# An antibody Fv at the surface of a bacterial acyl carrier protein

The starting design was an antibody Fv that sat across a loop of its target, a bacterial acyl carrier protein, and reached the helices nearby, chiefly through its heavy chain. All structures and binding effects described here were predicted by computation, and none was measured.

Target sequence: MTPNAQILHNKINEVLEESGRERVAELTPLARLKQDLDLDSLDLAVLTVKIEAATGIDIFADGLVETVGEILAKMQR

Starting design: VH: QVQLVQSGAELKKPGSSVKVSCKASGYSFSVSEINWVKQAPGQGLEWIGRIITASDSTHYNQDFKDKATLTVDKSTNTAYMELSSLRSEDTAVYYCARLALSLQIDWGQGTLVTVSS VL: DIQMTQSPSTLSASVGDRVTITCKASENVNNLFSWYQQKPGKAPKLLIYGTSNLDTGVPSRFSGSGSGTDFTLTISSLQPDDFATYYCGQINESSWTFGQGTKVEVK

A model of the two together, with the target as the first chain:
Amino acid sequence: MTPNAQILHNKINEVLEESGRERVAELTPLARLKQDLDLDSLDLAVLTVKIEAATGIDIFADGLVETVGEILAKMQR
Amino acid sequence: QVQLVQSGAELKKPGSSVKVSCKASGYSFSVSEINWVKQAPGQGLEWIGRIITASDSTHYNQDFKDKATLTVDKSTNTAYMELSSLRSEDTAVYYCARLALSLQIDWGQGTLVTVSS
Amino acid sequence: DIQMTQSPSTLSASVGDRVTITCKASENVNNLFSWYQQKPGKAPKLLIYGTSNLDTGVPSRFSGSGSGTDFTLTISSLQPDDFATYYCGQINESSWTFGQGTKVEVK
Repeated sequence: MTPNAQILHNKINEVLEESGRERVAELTPLARLKQDLDLDSLDLAVLTVKIEAATGIDIFADGLVETVGEILAKMQR
Repeated sequence: QVQLVQSGAELKKPGSSVKVSCKASGYSFSVSEINWVKQAPGQGLEWIGRIITASDSTHYNQDFKDKATLTVDKSTNTAYMELSSLRSEDTAVYYCARLALSLQIDWGQGTLVTVSS
Repeated sequence: DIQMTQSPSTLSASVGDRVTITCKASENVNNLFSWYQQKPGKAPKLLIYGTSNLDTGVPSRFSGSGSGTDFTLTISSLQPDDFATYYCGQINESSWTFGQGTKVEVK
């Protein structure tokens, strides 16, 4: 797994744990952030802060993203 | 090591149904996706649909939406595909497959379903 | 849905030949483009994912390239183990579509 994929997986799990939810051992790039991961607007705001702190990249700079795979693509430029 | 192990071959009569299983090992289902693919004898690969294991959301190839039903049992890490109203053209090898976050794809070994009178 | 058109449908080649298989998409393809090898009675085997990345254990004589709508699988020096059928495929949020396949057979 690429370093960015590991970072993204870890940060999604941090957001889940901080909201009282279980970590996910497996993620598909096709998973939708809201519909499949149940991440609300607050969760997404926390996630983008965590990714920016880890990578320097603001994944929402160019608009909204809907899937895990779209985030991963933004992390790679 | 991730493995997808499918149920054994099935011999079915026209008009009946069949349920093929795909058991994942090497990880627990959480936010996975399981795809199903048909390959009729001597033919290419045809996608049937997928299911996202966390939400049970499904996406079907339009050609299969009245033929196939996809489900998962998270407690056993097993995905299922049920084919209804079987006809001779449903004779095929059926594969399950998953897309990892790495973008790599794992395939099951295939399940032969034979429909004959 | 995105349609994938492979060419050629059948290719006759000898050990040592350079083999090129092309795949054309009906519209621009995202980064989930892959090549598969399949031998009779076996499941498809991933060769190349993300257009150009070799899967674990795939020999370096295989390479993938392309962008947009045009993609190529190349085998630089065909080996006896490479006689098989090859498929391209693309996954997106709504579907997974495959090329029709290219059978590489002994000349």

Binder residues carry the prefix H: or L: for the heavy or light chain and are numbered sequentially along each chain. Unprefixed residues belong to the target.

The interface centred on the target loop from Val24 to Leu30. In CDR-H1, H:Val31 made backbone hydrogen bonds with Glu26 and Thr28. In CDR-H3, H:Arg98 formed a salt bridge with Glu26, and three leucines gathered around Pro29. CDR-H2 met Leu30, Arg32 and Asp36, while the light chain touched Leu30 and Thr67. Each mutant was compared with the parent sequence, meaning the best design at that point.

## The CDR-H3 leucines and the central target loop

The mutation H:L101W replaced a leucine that lay against Ala5, His9, Leu27 and Pro29 and shared a backbone hydrogen bond with Leu27. The mutant was far inferior by the score. It could not be placed reliably on the target, possibly because the indole was too large for the space the leucine had filled.

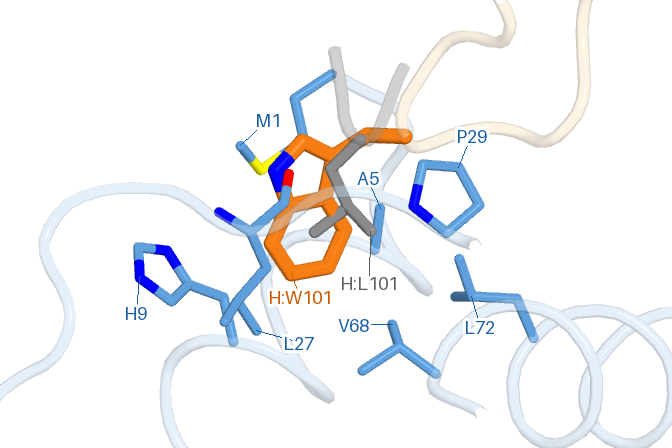
H:L101W near Ala5, His9, Leu27 and Pro29, with the old side chain in gray, the new one in orange and target residues in blue. Dashes in these pictures mark polar contacts in a single prediction; a bond that most other predictions lack is treated as absent in the text.

H:L103Y altered another leucine, which touched Pro29. The score was essentially unchanged, and the leucine was kept. Tyrosine maintained the Pro29 contact, although H:Leu101 lost His9, so this position appeared to have room for a ring without gaining from it.

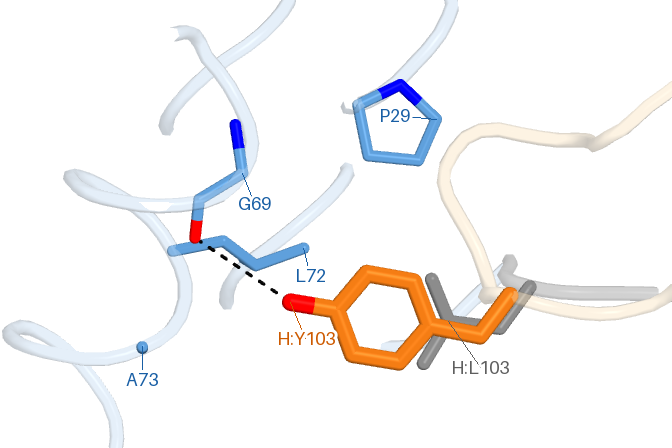
H:L103Y with Pro29, Gly69, Leu72 and Ala73.

In H:S28M + H:E33Q, the original serine had only grazed Glu26, whereas the glutamate had rested on Thr28 and Leu30. By the score, this pair was far inferior to the parent sequence, and no dependable binding mode emerged. Loss of the charge at the more engaged position was a plausible cause, but neither mutation was tested alone.

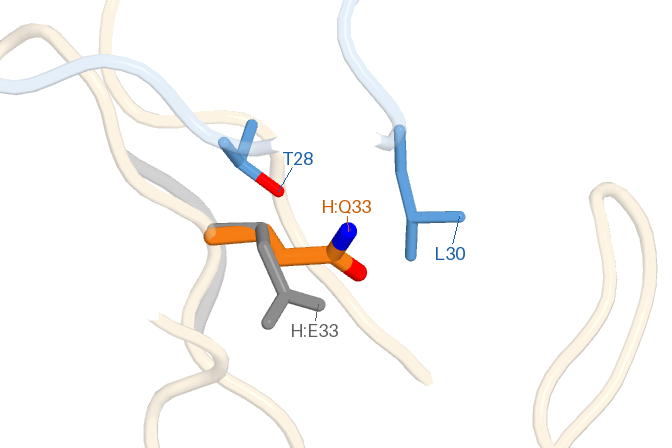
H:E33Q beside Thr28 and Leu30, with the mutant laid onto the earlier design's pose.

H:A100P changed an alanine in faint contact with Glu26, Leu27 and Pro29. This mutant proved superior by the score and became the parent sequence. The proline itself only brushed the target, but H:Glu33 and the backbone of H:Leu99 gained hydrogen bonds to Thr28, and H:Ser102 reached Met1, while H:Leu101 lost His9. Proline restricts backbone rotation, and it may have held CDR-H3 in a shape that presented its neighbours better.

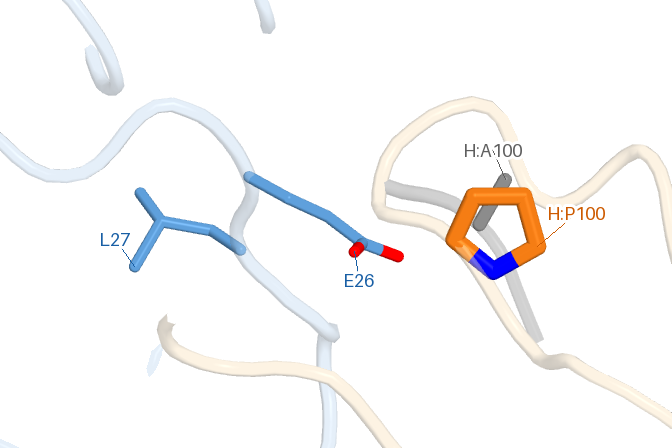
H:A100P next to Glu26 and Leu27.

## CDR-H1 and CDR-H2 opposite Glu26 and Asp36

H:S32F removed a serine that was hydrogen-bonded to Glu26. The result was inferior by the score. Phenylalanine lay against Glu26, Leu27 and Thr28, and the binder shifted: H:Ser28 gained hydrogen bonds to Glu26, but H:Tyr27 left that residue and H:Ser30 left Val24 and Ala25. The ring seemed to fit only by displacing the binder, and its new contacts did not appear to make up for the change.

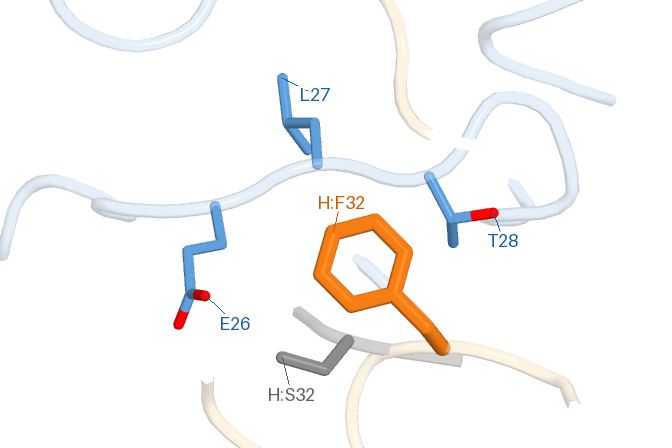
H:S32F with Glu26, Leu27 and Thr28.

The serine replaced in H:S57E had formed a hydrogen bond with Arg32. The score marked this mutant as inferior. Glutamate made a salt bridge with Arg32 but also brought its negative charge close to Asp36. H:Ser55 no longer packed against Asp36, and H:Glu33 lost its hydrogen bond to Thr28. Repulsion probably outweighed the new ion pair, a risk wherever opposite charges lie side by side on a target.

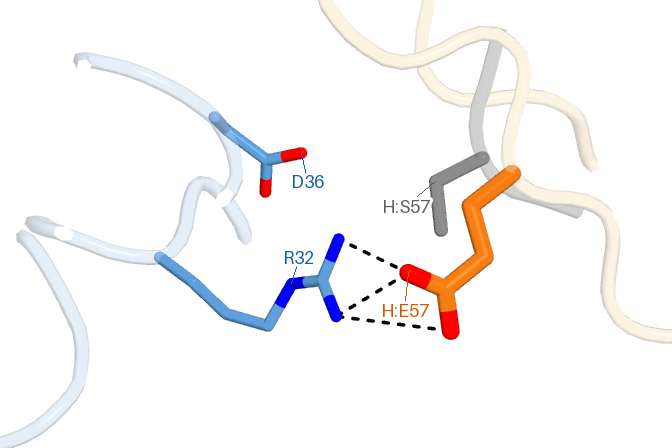
H:S57E with Arg32 and Asp36.

H:F29N exchanged a phenylalanine that had no consistent contact with the target. The mutant scored about level with the parent sequence and was not retained. Asparagine touched Ala25, and H:Ser32 settled against Glu26, Leu27 and Thr28, while H:Ser30 lost its contact with Val24 and its hydrogen bonds to the target backbone. These gains and losses may have cancelled.

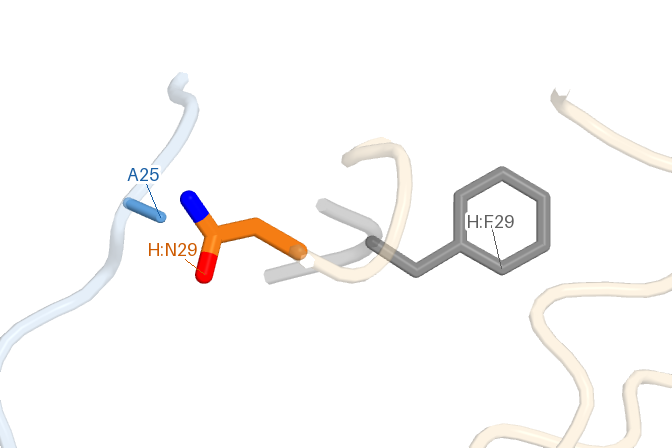
H:F29N beside Ala25, with the old binder laid onto the new pose.

H:A54G removed a methyl group from a residue that scarcely reached Asp36. It made no appreciable difference to the score, and alanine stayed. Glycine had no lasting contact, although H:Ser57 gained a hydrogen bond to Asp36, which suggested that the methyl group contributed little.

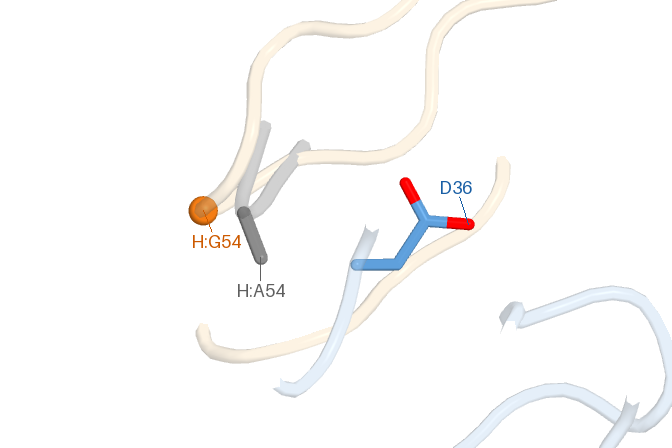
H:A54G near Asp36.

## CDR-H3 and the surrounding loops

H:L101N + H:S102E changed two adjacent residues. In the parent sequence, the leucine touched Met1, Ala5, Leu27, Pro29 and Leu72 and retained its backbone bond to Leu27, while the serine touched Met1. The double mutant was far inferior by the score, and its position on the target was uncertain. Polar groups would be costly to bury in this largely nonpolar patch, although the two effects could not be separated.

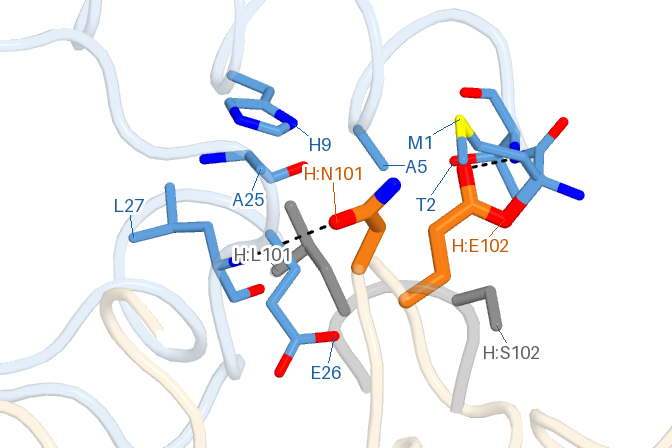
H:L101N + H:S102E with target residues including Met1, Ala5, His9 and Leu27.

H:L101T replaced the same leucine, with the same contacts, on its own. It was inferior to the parent sequence by the score. Threonine reached only Ala5 and Leu27, the backbone hydrogen bond disappeared, and the CDR-H1 contacts rearranged. Together with the tryptophan and asparagine mutants, this pointed to a need for a nonpolar side chain of about leucine's size.

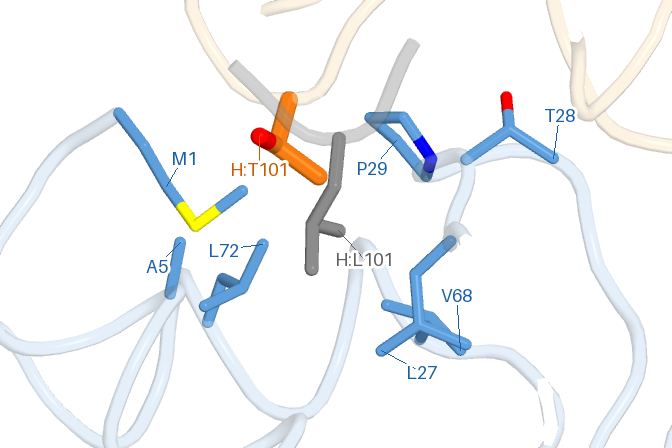
H:L101T with Met1, Ala5, Leu27, Pro29 and Leu72.

H:S32D + L:I91L involved the serine bonded to Glu26 and a light-chain isoleucine that leaned on Leu30. By the score the combination was inferior. Aspartate lay against Glu26, bringing like charges together, and the leucine failed to keep a regular contact with the target. Either the repulsion or the lost packing could have been responsible.

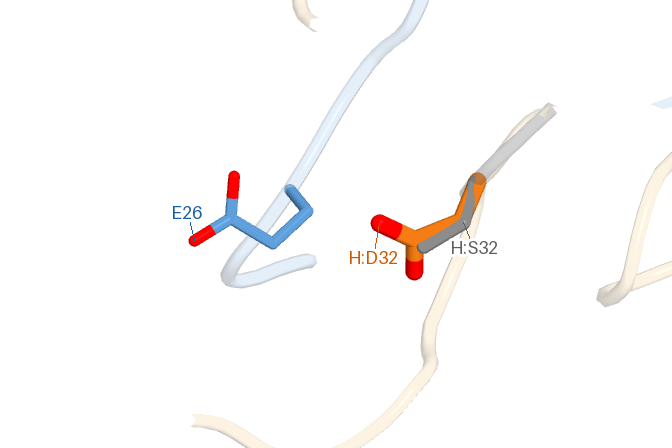
H:S32D beside Glu26.

H:A54G + H:P100A combined glycine near Asp36 with a return to alanine in CDR-H3, where the proline had lightly touched Glu26 through Pro29. This mutant came out inferior by the score. Glycine made no stable contact and alanine only faint ones. H:Glu33 and H:Leu99 lost their hydrogen bonds to Thr28, and H:Leu101 lost Met1, despite some gains elsewhere. Since H:A54G alone had been neutral, removal of the proline was the likely cause.

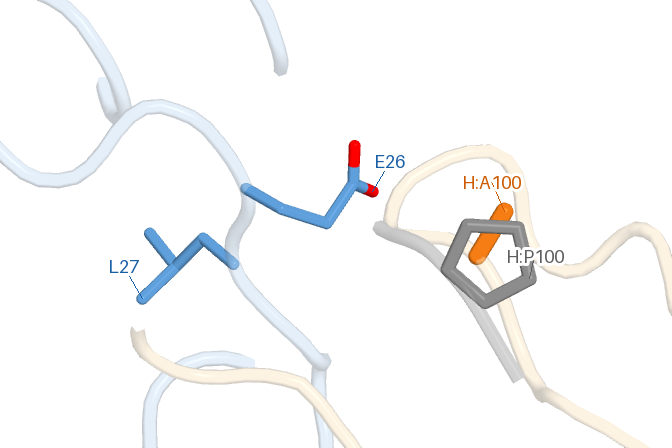
H:P100A next to Glu26 and Leu27.

## Heavy-chain residues around Thr28 and Leu30

In H:E33D + H:T53N, the glutamate had been hydrogen-bonded to Thr28 and in contact with Thr28 and Leu30, while the threonine had no regular target partner. The pair was superior by the score and was carried forward as the parent sequence. Aspartate preserved the glutamate's contacts, and asparagine made no steady ones. H:Ser57 gained a hydrogen bond to Asp36 and H:Leu101 recovered His9, while H:Ser30 traded its Val24 contact and its bonds to the target backbone for packing against Glu26. The shorter acid may have served Thr28 with less flexibility, but an indirect effect of the asparagine on CDR-H2 was also possible, so neither could be credited alone.

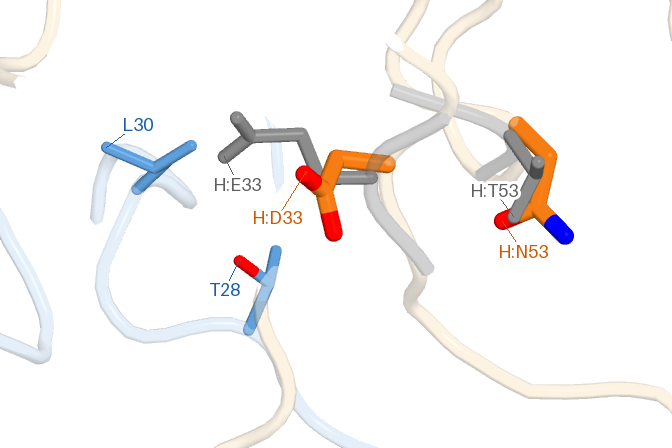
H:E33D + H:T53N with Thr28 and Leu30.

H:A54G was then made in the new parent sequence, where the alanine still only skimmed Asp36. The score hardly moved, and the mutation was not adopted. Glycine again formed no persistent contact, consistent with a peripheral position.

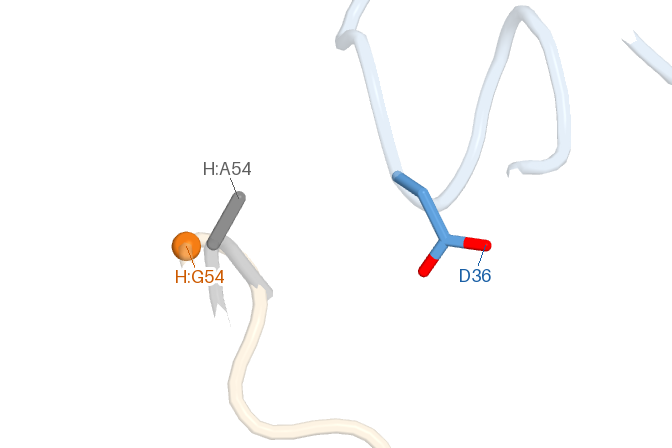
H:A54G and the target's Asp36.

H:R50T shortened an arginine that had rested against Leu30. Judged by the score, the mutant was inferior. Threonine hardly reached Thr28 and Leu30, and the binder moved. H:Trp47 came against Leu30 and new hydrogen bonds formed to Glu26 and Thr28, but H:Tyr27 and H:Ser30 lost Glu26, and H:Val31 lost Val24. The long arginine side chain had probably helped to set the binder's orientation.

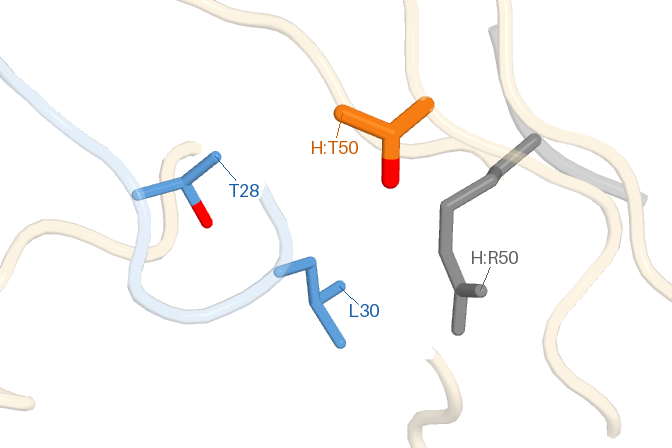
H:R50T with Thr28 and Leu30.

H:S32F + H:A54G replaced a serine that now only grazed Thr28 and the alanine at the edge of Asp36. The score placed this mutant far below the parent sequence. Neither new residue held a contact, H:Val31 lost Leu27 and its backbone bond with Thr28, and H:Asp33 lost Leu30. Glycine alone had been neutral in this background and phenylalanine inferior in the previous one, so the ring most likely disturbed the seating of CDR-H1.

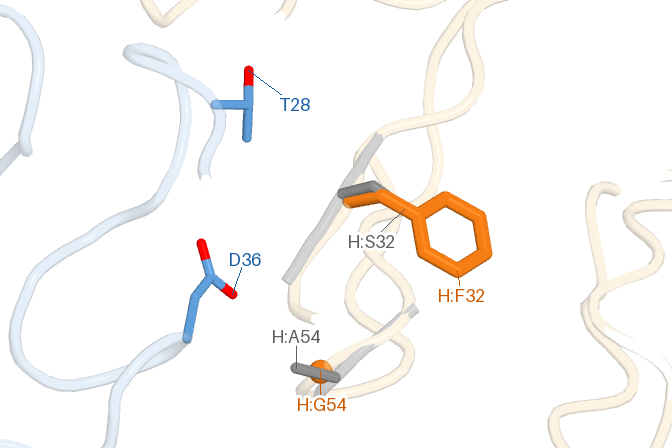
H:S32F + H:A54G with Thr28 and Asp36.

## The interface as a whole

The best design was H:E33D + H:T53N + H:A100P. It was far superior to the starting design by the score, and its interface was predicted with confidence.

Final design: VH: QVQLVQSGAELKKPGSSVKVSCKASGYSFSVSDINWVKQAPGQGLEWIGRIINASDSTHYNQDFKDKATLTVDKSTNTAYMELSSLRSEDTAVYYCARLPLSLQIDWGQGTLVTVSS VL: DIQMTQSPSTLSASVGDRVTITCKASENVNNLFSWYQQKPGKAPKLLIYGTSNLDTGVPSRFSGSGSGTDFTLTISSLQPDDFATYYCGQINESSWTFGQGTKVEVK

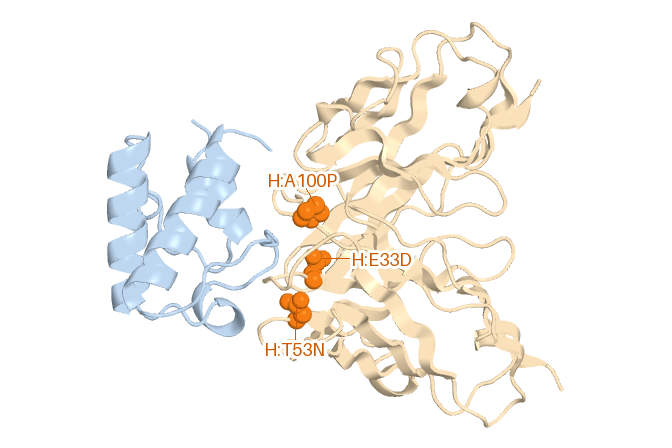
The final complex, with the target in pale blue, the binder in pale orange and the side chains that differ from the start as orange spheres.

The predictions favored a binder that followed the target loop through backbone hydrogen bonds from H:Val31 and H:Leu101, with H:Arg98 paired to Glu26. They favored a medium-sized aliphatic side chain at H:101, between Ala5, Leu27 and Pro29, supported by proline at H:100 and nonpolar neighbours at H:99 and H:103. Around Thr28 and Leu30, the preferred arrangement had aspartate at H:33, tested only alongside asparagine at H:53, together with the long H:Arg50 and with L:Ile91. Small neutral serines suited H:32 and H:57, whereas H:29, H:54 and H:103 tolerated the replacements tried without benefit.

The predictions argued against a much larger or more polar residue at H:101, an aromatic ring at H:32, a short side chain at H:50 and removal of the proline. They also disfavored a new negative charge beside Asp36. On the weaker evidence of double mutants, they counselled against placing an acid beside Glu26 or removing the one at H:33.